Nanobody changes against an Spx/MgsR family regulator

The nanobody covers a surface where a helical stretch, a short strand and a helix near the C-terminus meet, mixing acidic side chains with leucines and an arginine. The target is an Spx/MgsR family RNA polymerase-binding regulatory protein from Gammaproteobacteria, possibly one domain of it. All structures and outcomes here come from a structural model and, though plausible, are predictions untested by experiment.

Target sequence: MLLVYGISNCDTVAAARQWLQERGIAHEFHDLRKEHVDAHTIERWLEELGRERLINKSSATWRTLDRTQREQVDQGNPVPVILANPTLIRRPVLVGDDLLHSGFSKADYENLFPRT

Starting nanobody: EVQLLESGGGLVQAGDSLRLSCAASGRTSSIYAMGWFRQAPGKEREFVAAIRVVKGTTYYADSVKGRFTISRDNAKNTVYLQMNSLKPEDTAIYYCAANVAALLGGRFESDRGWYWGQGTQVTVSS

Numbering is sequential along each chain, and residues belong to the nanobody unless marked as the target's. Each variant is built on and compared with the reference, the best design so far, and replaces it only by ranking better.

Variant 1. R27M+S29L, both in CDR1, ranks better and becomes the reference. M27 gives up the arginine's salt bridge to target D108 and hydrogen bond to target S105, with no lasting contact in return. S29 makes a backbone hydrogen bond to target R53, whereas L29 packs against target E52. Leucine may suit the aliphatic stem of that glutamate, though neither change is tested alone.

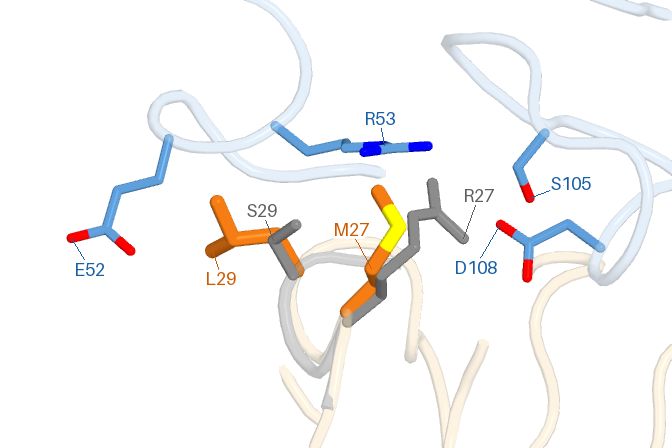
R27M+S29L beside target E52, R53, S105 and D108, with old side chains gray, new ones orange and target residues blue. Here and below, any dashes link polar atoms that lie close in one sampled model; the description keeps to bonds found in a majority of the models.

Variant 2. Y32N+R112Q leaves predicted affinity about level, so the reference stays. In CDR1, N32 loses the tyrosine's packing on target L49 and R53 and its hydrogen bond to the target S102 backbone. In CDR3, Q112 keeps the packing on target L112, hydrogen-bonds to its backbone and reaches target L99, while R107 gains contact with target D98. Losses and gains may cancel.

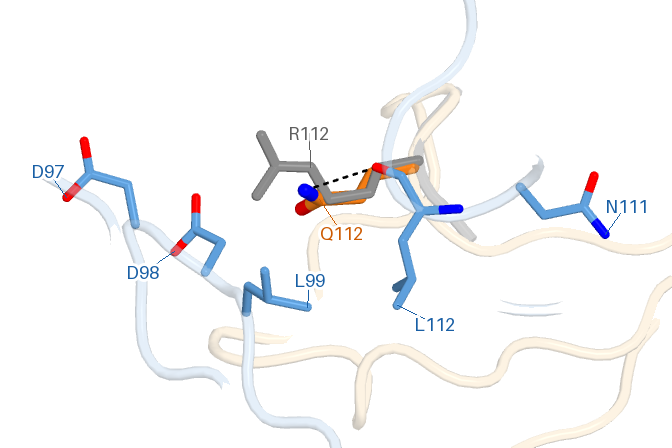
R112Q with target D97, D98, L99, N111 and L112.

Variant 3. With L103S+L104P+F108Y in CDR3, computed binding goes up, and all three changes carry forward. L103 only grazes target D98, but S103 packs on it and hydrogen-bonds to its backbone. P104 keeps the leucine's contact with target E48 and adds target D98. Neither aromatic at 108 makes steady contact. R107 gains a salt bridge to target D97 and a backbone hydrogen bond to target D98, suggesting that serine and proline shape the loop to fit this acidic turn.

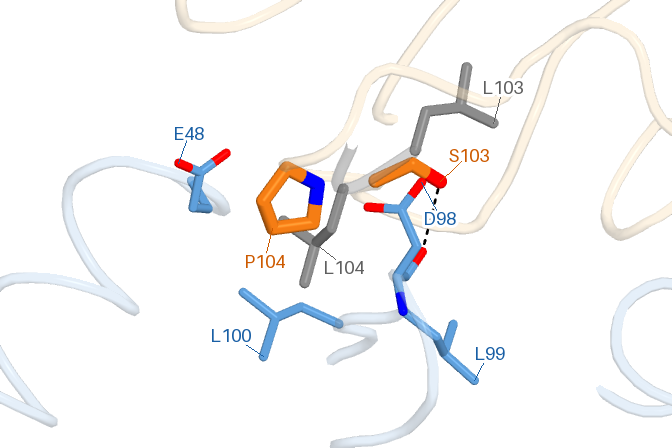
L103S+L104P with target E48, D98, L99 and L100.

Variant 4. S30P+R107F+R112L scores far below the reference. P30 trades the serine's hydrogen bond to target D108 for contacts with target E52 and R53. F107 loses the salt bridges to target D97 and D98, and L112 loses the hydrogen bonds to their backbone, packing on target P114 instead. Placing two nonpolar side chains where arginines meet an acidic turn is a likely cost.

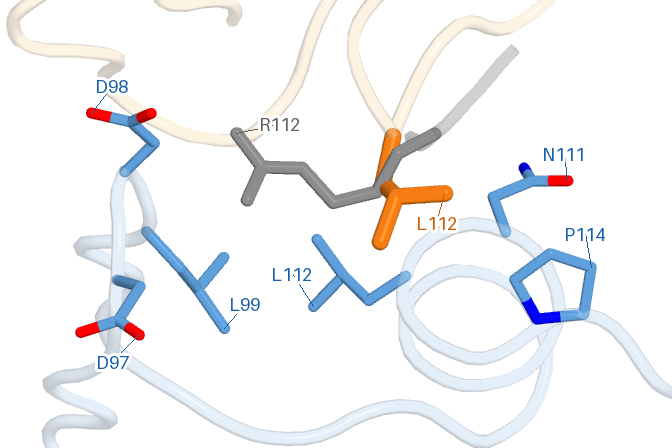
R112L with target D97, D98, L99, N111, L112 and P114.

Variant 5. For S30R+P104Q+Y115D, predicted affinity is much lower. R30 turns the hydrogen bond to target D108 into a salt bridge, but Q104 only brushes the surface where proline packs. At the end of CDR3, D115 loses the tyrosine's packing on target A107 and D108 and its hydrogen bonds to the latter. R107 also leaves target D97. These losses appear to outweigh the new charge pair.

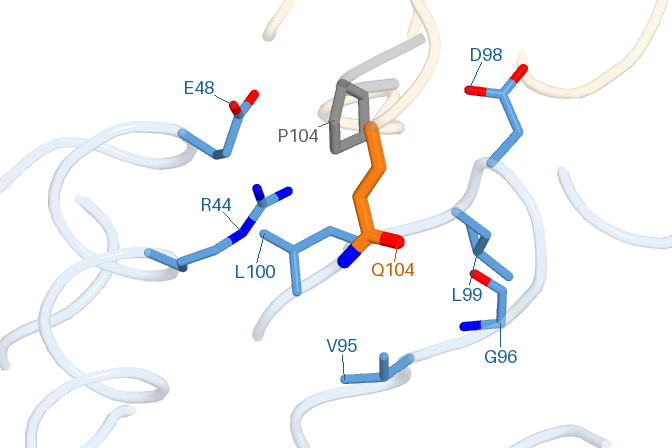
P104Q among target R44, E48, V95, G96 and D98 to L100.

Variant 6. L29A+A102G ranks far worse. In the reference, L29 rests on target E52, R53 and R90, whereas alanine scarcely reaches target R53. G102 loses the alanine's packing on target E48 and L100, and the backbone pairing with target L100 shifts to A101. Both changes remove packing surface, and glycine may also loosen CDR3 along the target strand.

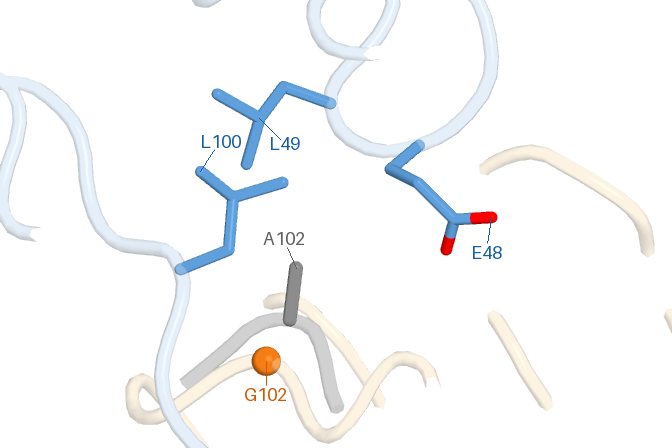
A102G with target E48, L49 and L100.

Variant 7. Computed binding drops sharply with R112K+G113P. The model cannot place this variant reliably, so its contacts are unknown. In the reference, R112 hydrogen-bonds to the backbone of target D97 and D98, and G113 pairs backbone to backbone with target N111. Lysine offers fewer hydrogen-bond donors, and proline has no amide hydrogen and restricts the backbone, so either could be responsible.

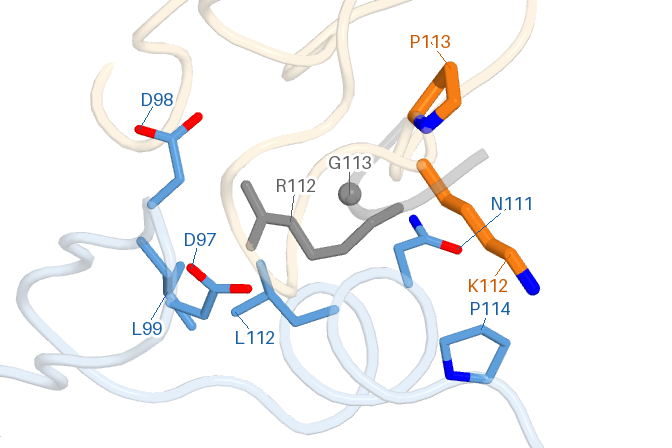
R112K+G113P laid onto the reference pose, near target D97 to L99, N111, L112 and P114.

Variant 8. L29I+R52G scores well below the reference. I29 holds none of the leucine's contacts, and G52 in CDR2 removes the salt bridge to target E48. S30 and Y32 lose contacts too. Branching next to the backbone may fit poorly at 29, but the missing charge pair could matter as much.

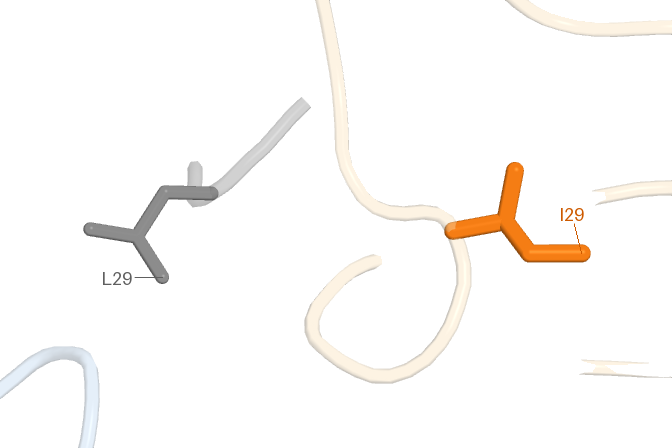
L29I with the reference laid onto the new pose, where no target residue is close enough to draw.

Variant 9. L29F+P104L lowers predicted affinity greatly. F29 keeps the backbone hydrogen bond to target R53 and the packing on target R90, but no longer packs on target E52 or R53. L104 makes no steady contact, and S103, G105 and R107 lose bonds to target D97 or D98. This fits the idea that proline holds the loop against the turn.

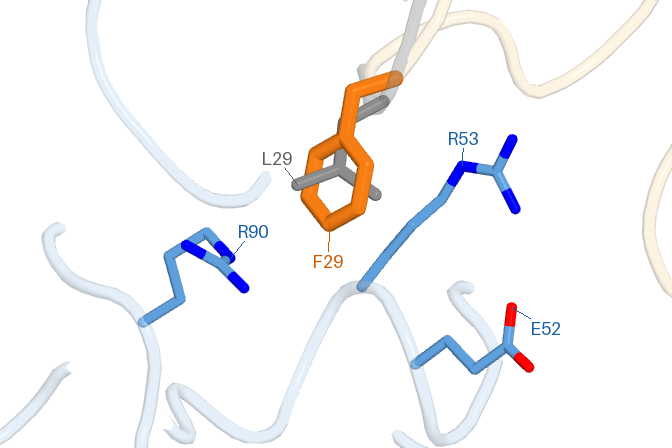
L29F with target E52, R53 and R90.

Variant 10. V54P+S103I+P104L ranks much worse. In CDR2, P54 only skims the surface where valine packs on target L49 and G50. I103 lacks the serine's hydroxyl and loses its hydrogen bond to target D98, and L104 again finds no steady partner. G105 and R107 also lose bonds to the acidic turn, which seems poorly served by bulky hydrophobic residues at 103 and 104.

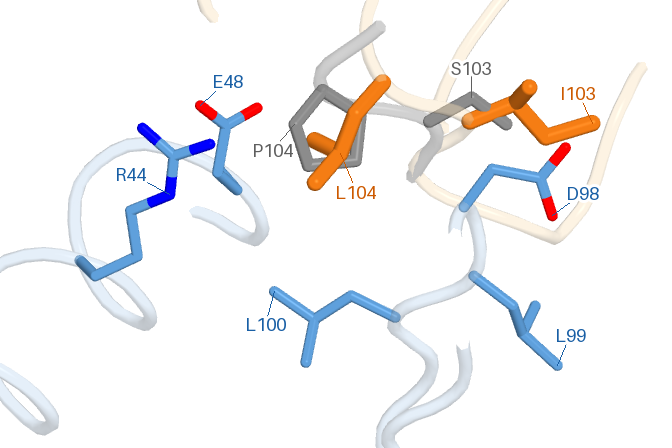
S103I+P104L with target R44, E48, D98, L99 and L100.

Variant 11. Under G113V+W114Q, computed binding goes far down. No dependable pose emerges. In the reference, W114 only grazes target N111, while G113 pairs with its backbone. Valine may crowd that close approach, although losing the tryptophan could also disturb the nanobody's own loop.

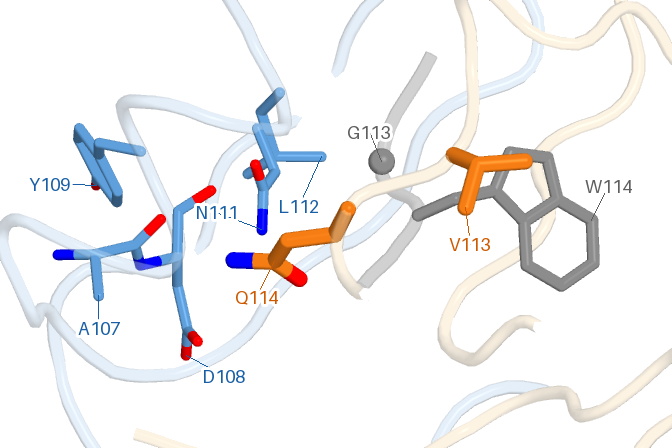
G113V+W114Q laid onto the reference pose, near target A107 to Y109, N111 and L112.

Variant 12. M27R+L29M scores above the reference and replaces it. Where M27 has no steady contact, R27 restores the salt bridge to target D108. M29 keeps the leucine's packing on target E52 and R53 and the backbone hydrogen bond to the latter, though not the contact with target R90. The gain plausibly comes from recovering a charge pair while a flexible side chain preserves most of the packing.

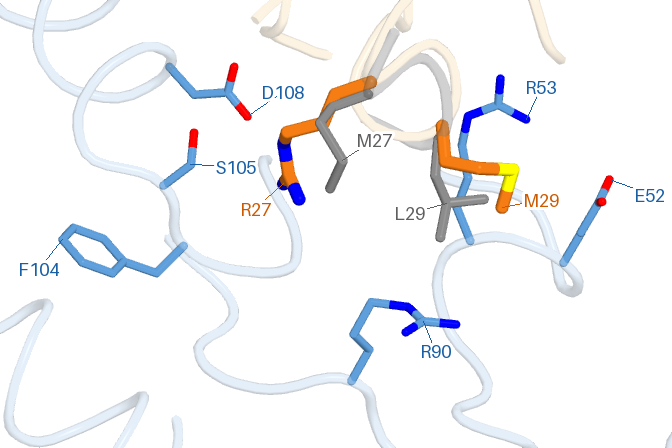
M27R+L29M with target E52, R53, R90, F104, S105 and D108.

Variant 13. Predicted affinity is far lower for P104R+G105P. R104 forms a salt bridge with target D98 in place of the proline's packing, but P105 loses the glycine's backbone hydrogen bond to that residue. R107 and R112 also lose bonds to the turn. Moving the proline along by one position probably distorts the loop more than the added charge can repay.

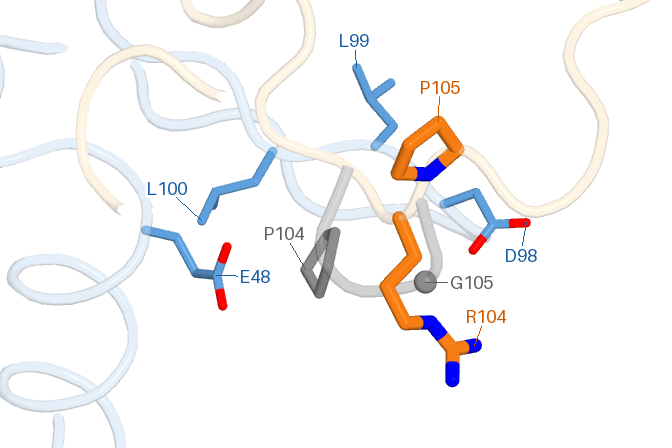
P104R+G105P with target E48, D98, L99 and L100.

Variant 14. K55Q+G106Q ranks worse. In CDR2, K55 forms salt bridges with target E47 and E48, whereas neutral Q55 hydrogen-bonds to their backbone. Position 106 only brushes target D98 with either residue, yet P104, G105 and R107 lose contacts with the turn. Both the lost charge and a shifted CDR3 may contribute.

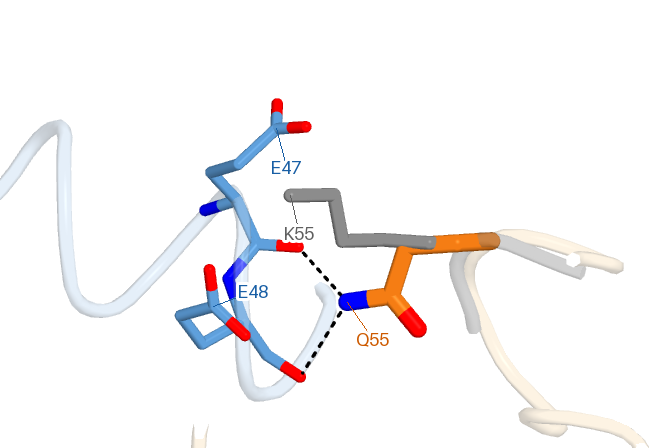
K55Q with target E47 and E48.

Variant 15. I31L+V54T scores far below the reference. L31 retains the backbone hydrogen bond to target R53. T54 is close to valine in size but loses the packing on target L49 and G50, perhaps because a hydroxyl suits this nonpolar spot less than a methyl. S103 and W114 also lose contacts, and the local differences do not fully explain so large a drop.

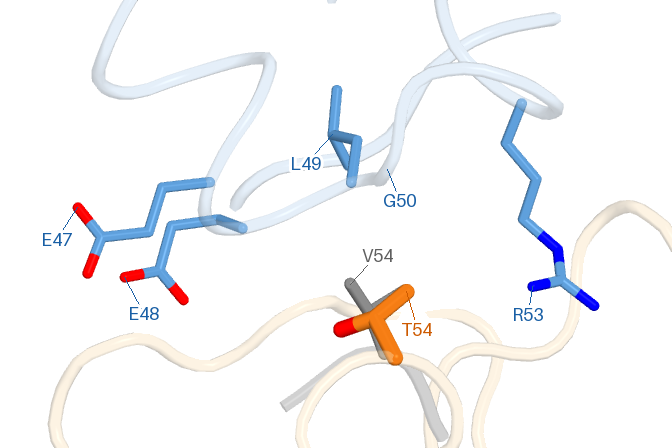
V54T with target E47 to G50 and R53.

Variant 16. A101V+G113A sends computed binding steeply down. The pose is again too uncertain to give contacts. In the reference, A101 lightly touches target L99, L100 and L112, and valine may not fit there. Proline, valine and alanine at 113 all accompany an uncertain pose, which suggests a need for glycine, though each comes with a second change.

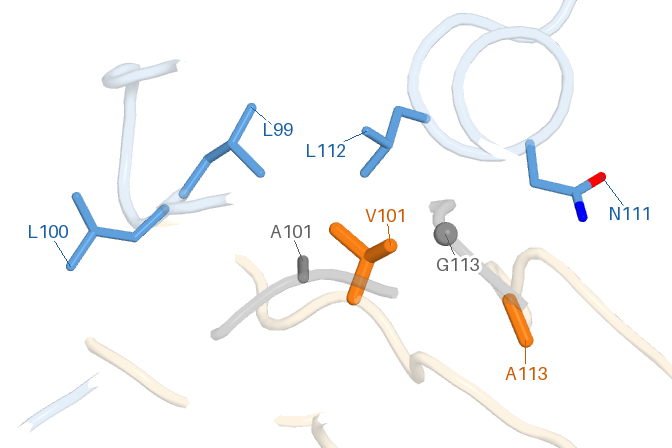
A101V+G113A laid onto the reference pose, near target L99, L100, N111 and L112.

The best design overall is variant 12, which carries S29M+L103S+L104P+F108Y relative to the start. It ranks far better than the starting nanobody, and its interface is predicted with confidence.

Final nanobody: EVQLLESGGGLVQAGDSLRLSCAASGRTMSIYAMGWFRQAPGKEREFVAAIRVVKGTTYYADSVKGRFTISRDNAKNTVYLQMNSLKPEDTAIYYCAANVAASPGGRYESDRGWYWGQGTQVTVSS

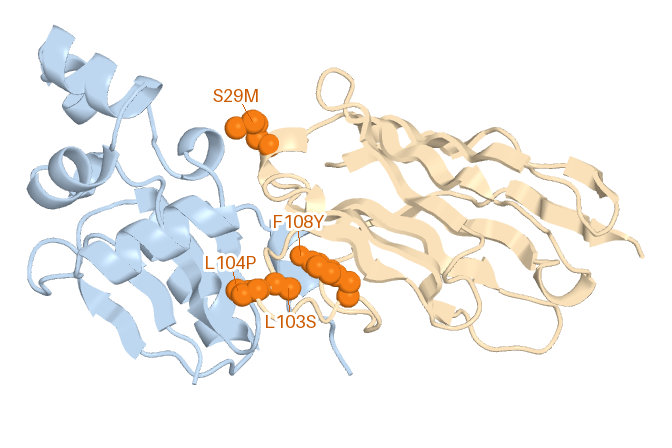
The final complex, with the target pale blue, the nanobody pale orange and side chains that differ from the start as orange spheres.

The predictions favor positive side chains facing the target's acidic patches: R52 and K55 at target E47 and E48, R107 at target D97 and D98, and R27 at target D108, which also takes hydrogen bonds from S30 and Y115. They favor methionine or leucine at 29 against target E52 and R53, and valine at 54 against target L49 and G50. In CDR3, the preferred arrangement has V100 and a small A102 hydrogen-bonding along the target strand, S103, P104 and G105 fitted to target D98, and glycine at 113 against target N111.

Because changes always come in groups, these preferences remain inferences. The predictions argue against replacing P104 or G113, removing the charges at 52, 55 or 107, and putting alanine, isoleucine or phenylalanine at 29. They also discourage adding a salt bridge at the expense of the loop shape that holds the surrounding contacts.